User: The target is a SnoaL-like domain-containing protein from Actinomycetes, possibly a single domain of it.

Target sequence: MSLTYQQQYVLDGLAGRAAILNLDARHNRLYSDGDLVGWITTFRHSGATYVRSGESFNDLRTAFDGGGGLRLVTVDHEIVVDGVDATQKCVALLLRDNQLQASGTFTDRLVYERGGWYFTSRALEWDHATRESALSV

The starting design is a 94-residue minibinder: SEEEKLEALEARVKEKLKDNPDVAFTVLIGIVRAQNRGLTVDQIAPLIDYLLDNGVLSLTEDQFFDVLEAYVEAVLAGEPVDIEAIVEKVKANN

Structure prediction before any mutation:
């Protein structure tokens, strides 16, 4: 029995969602490990942007603030896959020594190209009262 | 160990491209992306060493990643790999 177009579209979307959740896991682990090169491989090789609390970074090397005992966790991933493009929104939690330091939201765009899914943009909005926001002030 | 092989490969990249640190960084990104696709360091090193000796500086960033993807696809398919042919084809196609 062959799949309908609707069934195949749903399956392609589920496969994309699974791959993007794995990308999130890899991103978060590499951030937490302080692995700049690894972390950058989760983004498109060029043209990717990172925004943190309104500050834009076009050079991911300068955007990276991982490691140092921090652990990044994301939850509540809302992912929409549309062919080779995707969007994501998720909750970000930043911990140190099992203590919550910050919470916020990622708003993401992703692309499938050259054999994988990659972030083309990540916009992180920390809550005003979080540790990150306080350090920025 | 795989970790020792990776460190050795990365050291060769940094040394050979010490006067071109942005290119070295791009190559290091490429190595890790190939590992993320499931290639071992032994499978990655022939491409990287070829490029270090044969004009990596003449490739644009997009051309480098096009070469990398063509190489990775061939390795994963179990196909014979002709690195020079891949590079020449990518440069010809821009």
């Amino acid at each position: 029995m062959s799949l309908t177009y609707q069934q195949q579209y749903v399956l392609d979307g589920l496969a994309g969602r699974a791959a993007i959740l794995n990308l999130d896991a890899r991103h978060n682990r590499l951030y937490s490990d302080g692995d700049l090169v690894g972390w950058i491989t989760t983004f498109r090789h060029s043209g990717a942007t990172y925004v943190r609390s309104g500050e834009s970074f076009n050079d991911l090397r300068t955007a990276f603030d991982g490691g140092g005992g921090l652990r990044l966790v994301t939850v509540d991933h809302e992912i929409v896959v549309d062919g080779v493009d995707a969007t994501q929104k998720c909750v970000a939690l930043l911990l140190r020594d099992n203590q919550l330091q910050a919470s916020g939201t990622f708003t993401d765009r992703l692309v499938y190209e050259r054999g994988g899914w990659y972030f083309t943009s990540r916009a992180l909005e920390w809550d005003h009262a979080t540790r990150e926001s306080a350090l920025s002030v | 160990s795989e970790e020792e092989k990776l460190e050795a490969l990365e050291a060769r990249v940094k040394e050979k491209l010490k006067d071109n640190p942005d290119v070295a960084f791009t190559v290091l990104i490429g190595i890790v992306r190939a590992q993320n696709r499931g290639l071992t360091v032994d499978q990655i090193a022939p491409l990287i060493d070829y490029l270090l000796d044969n004009g990596v500086l003449s490739l644009t960033e997009d051309q480098f990643f096009d070469v990398l993807e063509a190489y990775v696809e061939a390795v994963l398919a179990g196909e014979p790999v002709d690195i020079e042919a891949i590079v020449e084809k990518v440069k010809a196609n821009n």

How does it sit on the target?

Model: All structures and binding effects here are computed, and none comes from experiment. The binder uses its second and fourth helices. On helix 2, F25, I29 and V32 cover a patch formed by target V37, I40 and T41, while D22 pairs with target R61. Further along, binder R33, N36 and R37 make hydrogen bonds. Helix 4 lies against the target loops carrying H45 and R114, where binder D66 forms a salt bridge with the arginine.

User: Binder R33 rests against target T41 and Y118 and hydrogen-bonds to the latter. Does R to Y at position 33 sacrifice binding strength?

Model: Yes, predicted strength falls sharply, and the design has no reliable placement on the target. A rigid, neutral ring may be unable to replace arginine's long, flexible hydrogen-bond donor. The starting design remains the parent sequence.

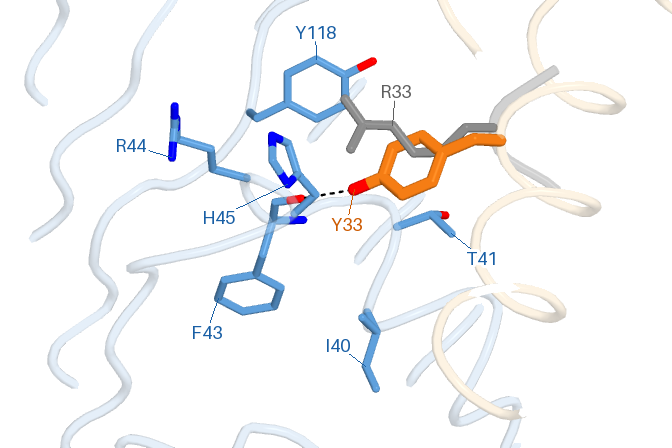
R to Y at position 33 near target T41 and Y118, with the old side chain gray, the new one orange and target residues blue. The close-ups each come from a single predicted structure, whose polar contacts are dashed; the description keeps to bonds found in a majority of the models.

User: Binder I29 touches target V37, I40 and T41. Briefly: I to V at position 29 and binding?

Model: It improves predicted binding, and this becomes the parent sequence. V29 touches only target I40 in this model. Valine keeps the branched, hydrophobic shape with one carbon fewer, which may let the helix settle more comfortably.

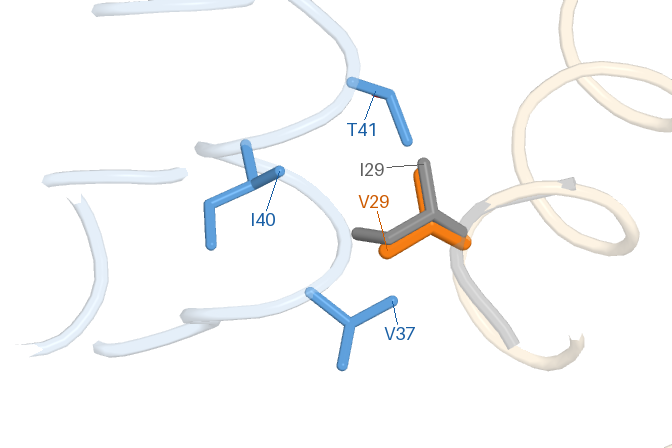
I to V at position 29, with target V37, I40 and T41.

User: On helix 4, binder F65 lies against target H45 and R114. Is F to A at position 65 likely to strengthen binding?

Model: Yes, the prediction improves, and the mutation is carried forward. A65 still touches both residues. Binder R33 shifts from target Y118 toward H45 and gains hydrogen bonds to the backbone of I40 and T41, while binder N36 loses touch with target R26. The ring may have been crowding the site and keeping R33 from that backbone.

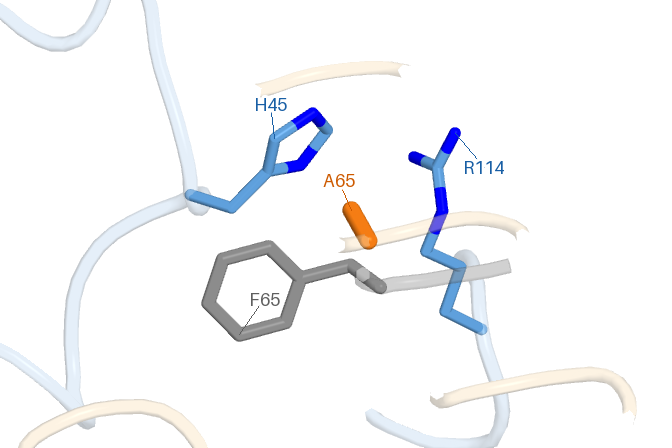
F to A at position 65, with target H45 and R114.

User: Binder R33 now bonds to the backbone of target I40, T41 and F43 and touches T41 and H45. In this setting, is the design with R to Y at position 33 a poorer binder than the parent sequence?

Model: Yes, it is predicted to be far poorer and is dropped. Y33 bonds to the backbone of target R114 and leans on Y118, and binder V29 picks up target V37. These gains apparently cannot replace arginine's grip on the backbone carbonyls.

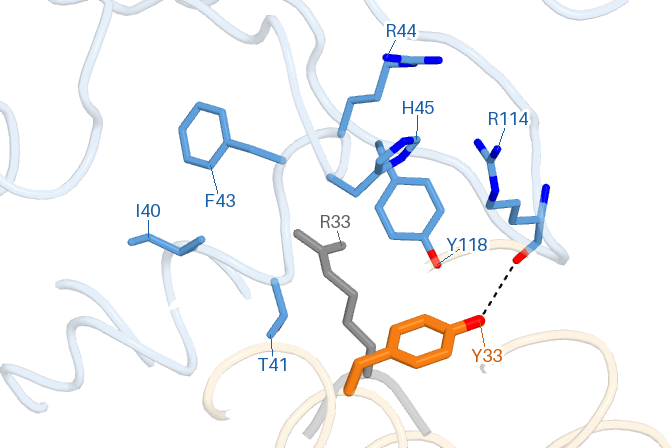
R to Y at position 33, with target I40, T41, F43, R114 and Y118.

User: Binder I44, on helix 3, makes no lasting contact with the target. Relative to the parent sequence, does I to V at position 44 give a tighter or a looser binder?

Model: Neither, as predicted affinity is about the same. V44 also stays clear of the target, so little change is plausible. The parent sequence keeps I44.

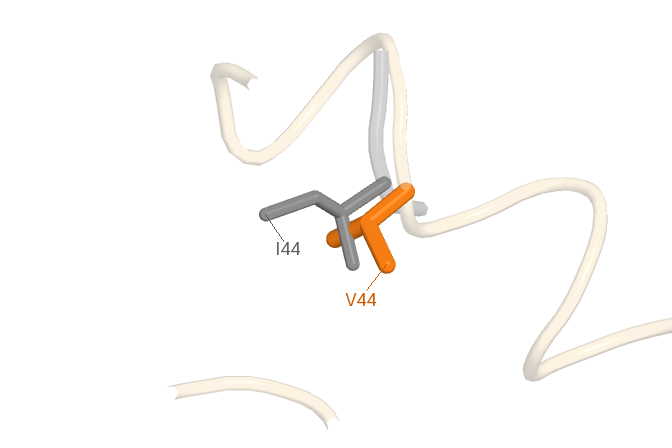
I to V at position 44, with no target residue near enough to draw.

User: Binder A65 touches target H45 and R114. Does A to S at position 65 sacrifice binding strength?

Model: No, predicted strength improves, giving a new parent sequence. S65 hydrogen-bonds to target R114 through both its backbone and its side chain. Binder R37 also settles against R114, although binder D62 loses its bond to target H45. Serine probably suits this spot because it adds a hydrogen-bonding group with very little bulk.

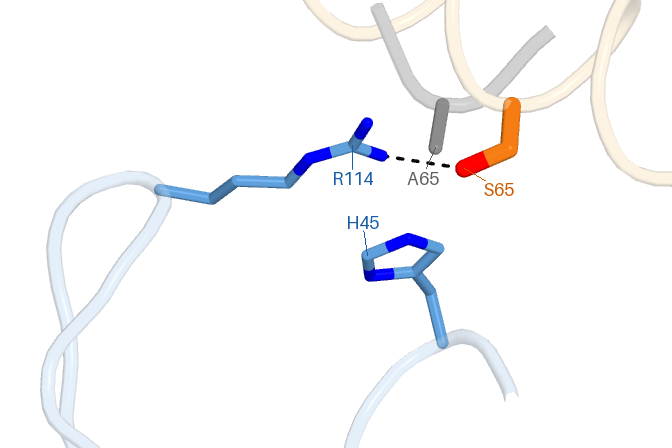
A to S at position 65, with target H45 and R114.

User: Binder S65 now holds target R114 by backbone and side chain. Briefly: S to D at position 65 and binding?

Model: It impairs predicted binding, so serine stays. D65 keeps the backbone bond and touches target H45, but loses the side-chain bond and forms no salt bridge with R114. The carboxylate may be poorly aimed, or uncomfortable among the binder's acidic D62, D66 and E69.

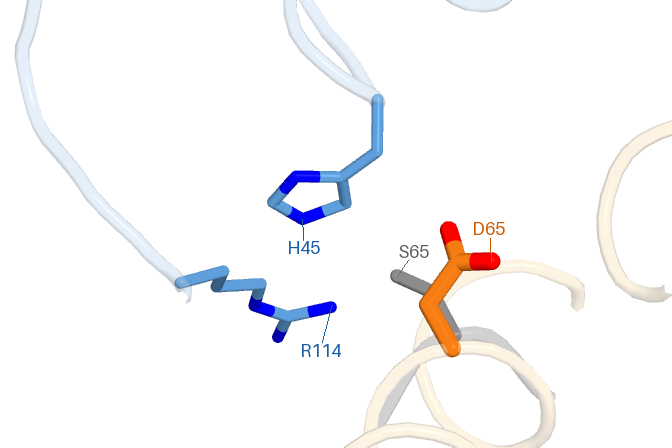
S to D at position 65, with target H45 and R114.

User: Binder F25 nestles against target L36, V37, I40 and R61. Is F to W at position 25 likely to strengthen binding?

Model: No, it is predicted to weaken binding greatly and is not kept. W25 touches the same residues, while binder R37 no longer rests on target R114 and binder S65 meets target H45. The local contacts do not explain the loss, though the larger ring may nudge the whole binder out of position.

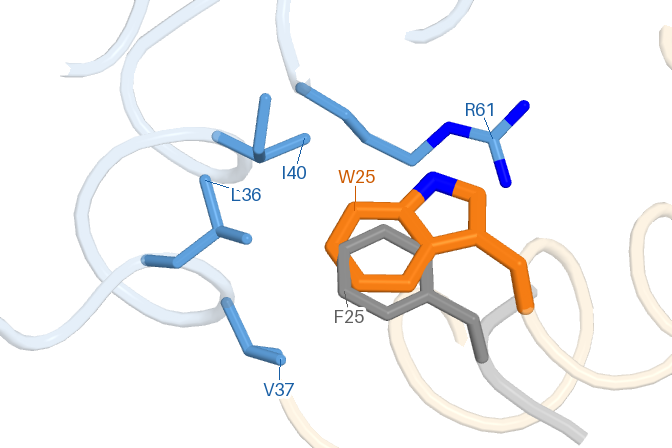
F to W at position 25, with target L36, V37, I40 and R61.

User: Back to binder S65 and its hydrogen bonds to target R114. Is the design with S to H at position 65 a poorer binder than the parent sequence?

Model: Yes, far poorer in the prediction, so S65 remains. H65 touches target H45 and keeps only the backbone bond to R114. Since alanine also lacks the side-chain bond yet outperforms phenylalanine, bulk is probably part of the trouble with a ring here.

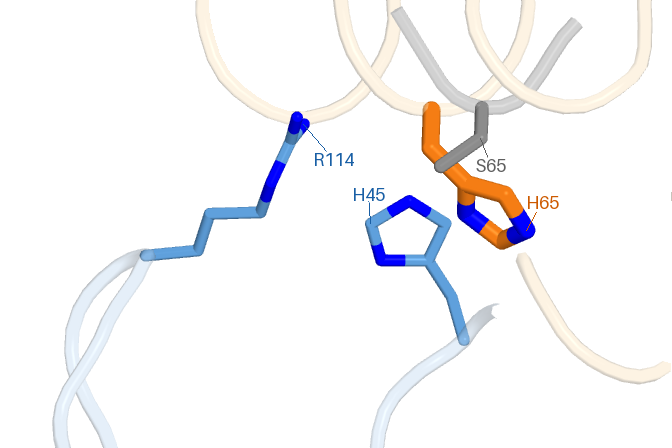
S to H at position 65, with target H45 and R114.

User: With S65 in place, binder R33 still bonds to the backbone of target I40, T41 and F43. Does R to Y at position 33 now give a tighter or a looser binder than the parent sequence?

Model: Looser, by prediction, and it is dropped. Y33 only grazes target T41, R114 and Y118, and binder R37 stops resting on R114. The missing backbone bonds are the likely cost.

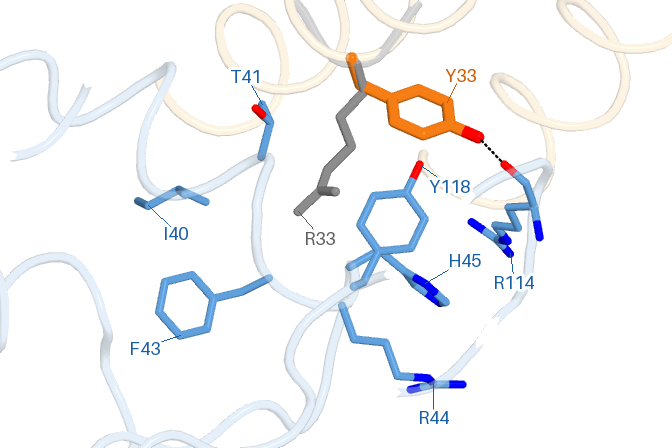
R to Y at position 33, with target T41, F43, R114 and Y118.

User: Besides those backbone bonds, binder R33 touches target T41 and H45. Does R to K at position 33 sacrifice binding strength?

Model: Yes, the predicted loss is large, and no dependable bound arrangement emerges. Positive charge alone seems insufficient, as lysine's amine lacks the broad, flat array of donors in arginine's guanidinium group. R33 stays.

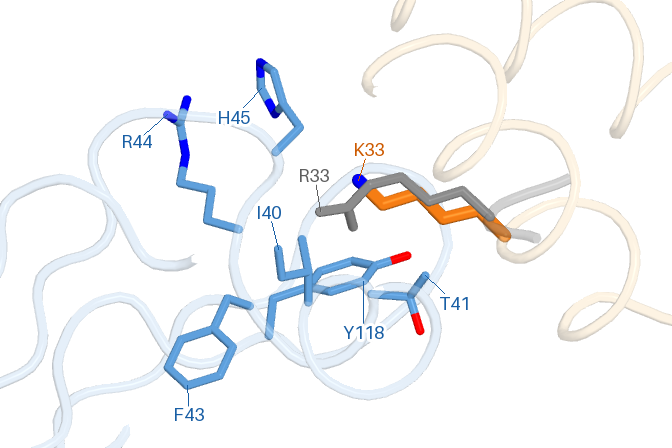
R to K at position 33, with target I40, T41, F43 and H45.

User: Take the same binder R33, reaching the target backbone at I40, T41 and F43. Briefly: R to N at position 33 and binding?

Model: It severely impairs predicted binding and is set aside. N33 merely touches target T41. Target R114 also loses its packing with binder R37 and its bond to the backbone of binder S65. Asparagine can donate hydrogen bonds but is probably too short to reach.

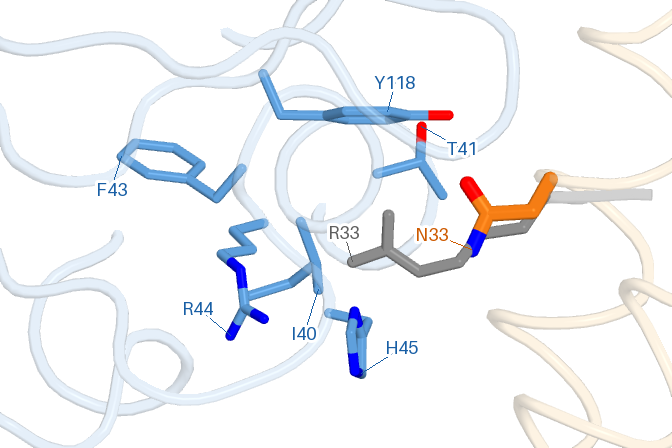
R to N at position 33, with target I40, T41 and F43.

User: Binder E69, on helix 4, lies alongside target R114. Is E to W at position 69 likely to strengthen binding?

Model: No, it probably weakens it, and E69 stays. W69 touches target R114 and G115, and binder S65 meets target H45, but binder R37 no longer rests on R114. The ring may displace R37, and it removes a negative charge beside the target's arginine.

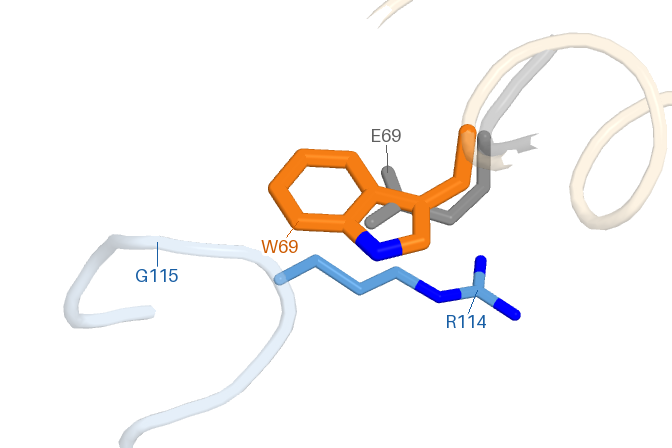
E to W at position 69, with target R114 and G115.

User: Binder E69 again touches target R114 in the parent sequence. Is the design with E to Y at position 69 a poorer binder?

Model: Yes, it is predicted to be much poorer and is discarded. Y69 touches target R114 and hydrogen-bonds to Y118. As with tryptophan, binder S65 meets target H45 and binder R37 loses its packing on R114. Crowding or lost charge could explain both rings, though the contacts do not show why tyrosine costs more.

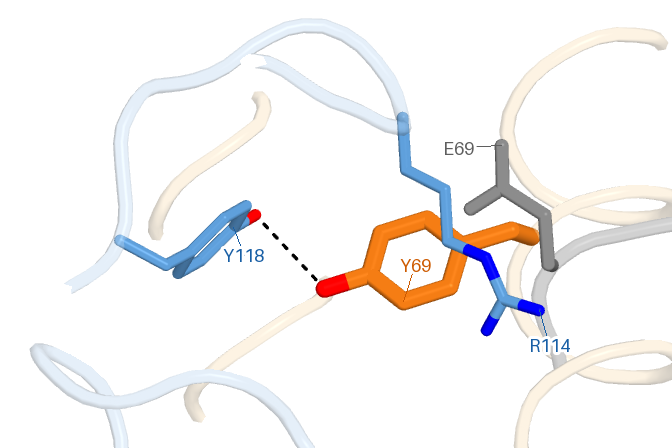
E to Y at position 69, with target R114 and Y118.

User: Binder R37 bonds to the backbone of target R114 and lies against R114 and G115. Relative to the parent sequence, does R to H at position 37 give a tighter or a looser binder?

Model: Much looser in the prediction, so R37 is retained. H37 bonds to target Y118 instead, and binder E69 gains a salt bridge with target R114. Neither appears to compensate for losing arginine's reach to the loop backbone.

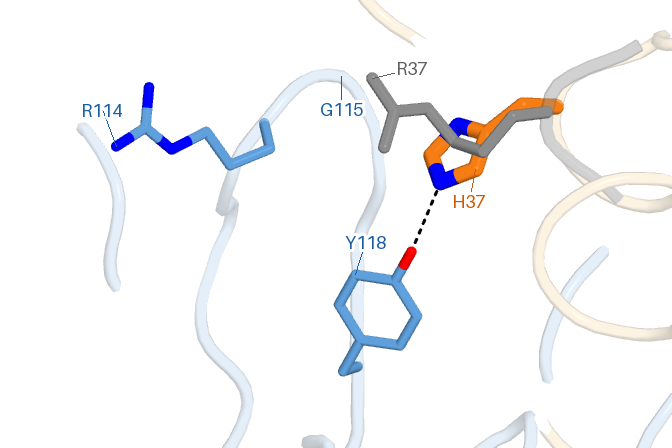
R to H at position 37, with target R114, G115 and Y118.

User: Binder R33 combines its backbone bonds with packing against target T41 and H45. Does R to L at position 33 sacrifice binding strength?

Model: Yes, predicted strength drops steeply, and the parent sequence stands. L33 touches target T41 alone. Leucine can imitate arginine's hydrocarbon stem but offers the backbone carbonyls nothing, suggesting that the polar tip is what counts.

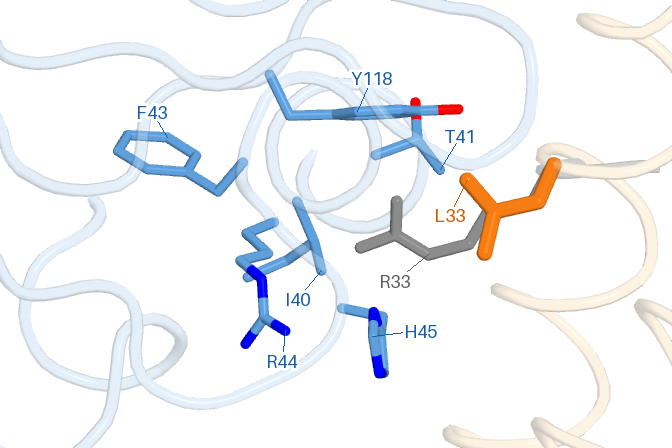
R to L at position 33, with target I40, T41, F43 and H45.

User: Binder R37 holds the target loop at R114 and G115. Briefly: R to I at position 37 and binding?

Model: It badly impairs predicted binding, leaving the binder without a trustworthy position on the target. Isoleucine is short and has no side-chain donor, so it presumably cannot hold that backbone. R37 stays.

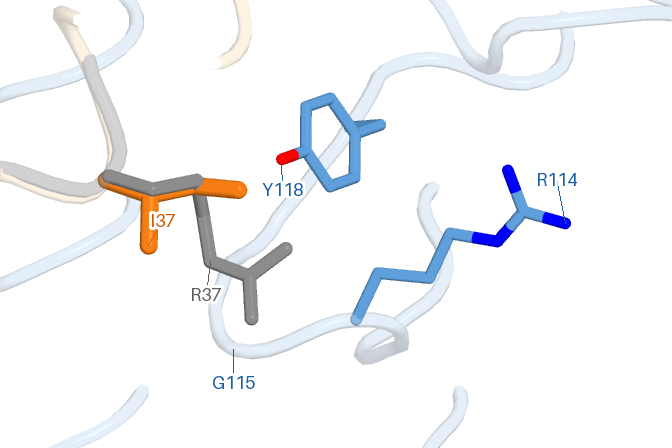
R to I at position 37, with target R114, G115 and Y118.

User: Binder D22 forms a salt bridge with target R61. Is D to S at position 22 likely to strengthen binding?

Model: No, it is predicted to weaken binding substantially and is dropped. How this design docks is uncertain. Neutral serine cannot form the salt bridge, which may anchor this end of helix 2.

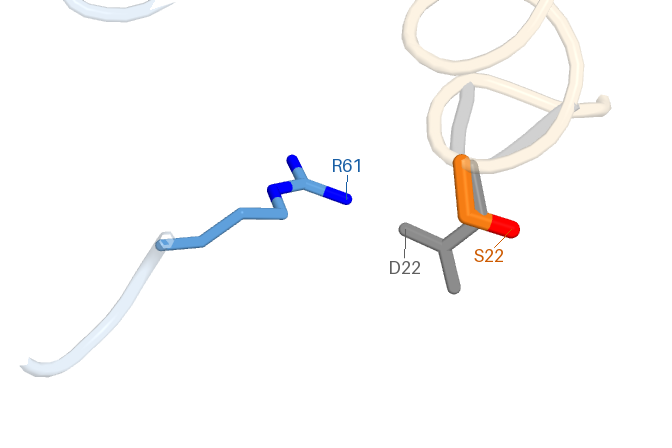
D to S at position 22 near target R61, with the variant laid onto the earlier design's pose.

User: Binder V29 now touches target V37 and I40. Is the design with V to I at position 29 a poorer binder than the parent sequence?

Model: Yes, it is predicted to be poorer, so valine stays. I29 touches the same residues, so the contacts alone give no explanation. The result agrees with the earlier comparison at this position and suggests a snug space.

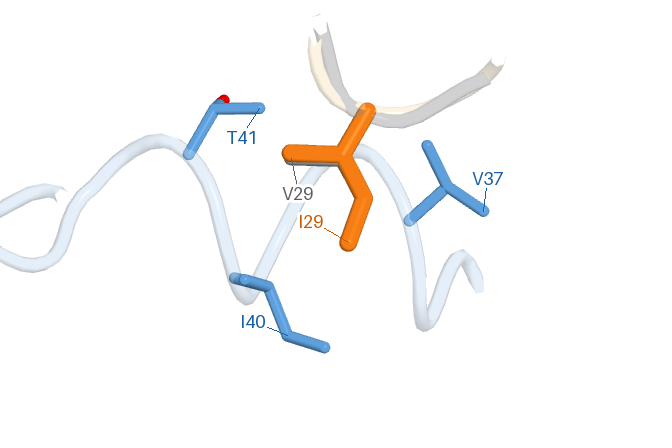
V to I at position 29, with target V37, I40 and T41.

User: Which design comes out best overall?

Model: The one with I to V at position 29 and F to S at position 65, the latter reached by way of alanine. It is predicted to bind far better than the starting design, and its interface is modelled with confidence.

Final sequence: SEEEKLEALEARVKEKLKDNPDVAFTVLVGIVRAQNRGLTVDQIAPLIDYLLDNGVLSLTEDQFSDVLEAYVEAVLAGEPVDIEAIVEKVKANN

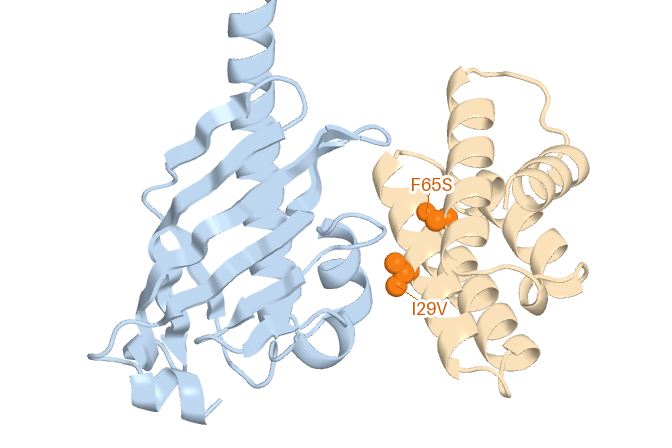
The whole final complex, with the target pale blue, the binder pale orange and side chains that differ from the start as orange spheres.

User: What does this target want from a binder?

Model: The predictions favor a closely fitted hydrophobic face flanked by polar anchors. On binder helix 2, F25 and V29 cover the patch around target V37 and I40, and enlarging either is unfavorable. The predictions also favor acidic D22 opposite target R61, and arginines at binder positions 33 and 37. R33 reaches the backbone of target I40, T41 and F43, and R37 that of target R114. Every replacement tried for them fares worse, even lysine at 33.

On helix 4, the preference is for a small hydrogen-bonding serine at 65 and for glutamate at 69, both against target R114. Binder V32, N36 and D66 also contact the target, but their importance is untested. The predictions argue against rings at 65 or 69, aspartate at 65, and trading the arginines' backbone bonds for new contacts with target Y118.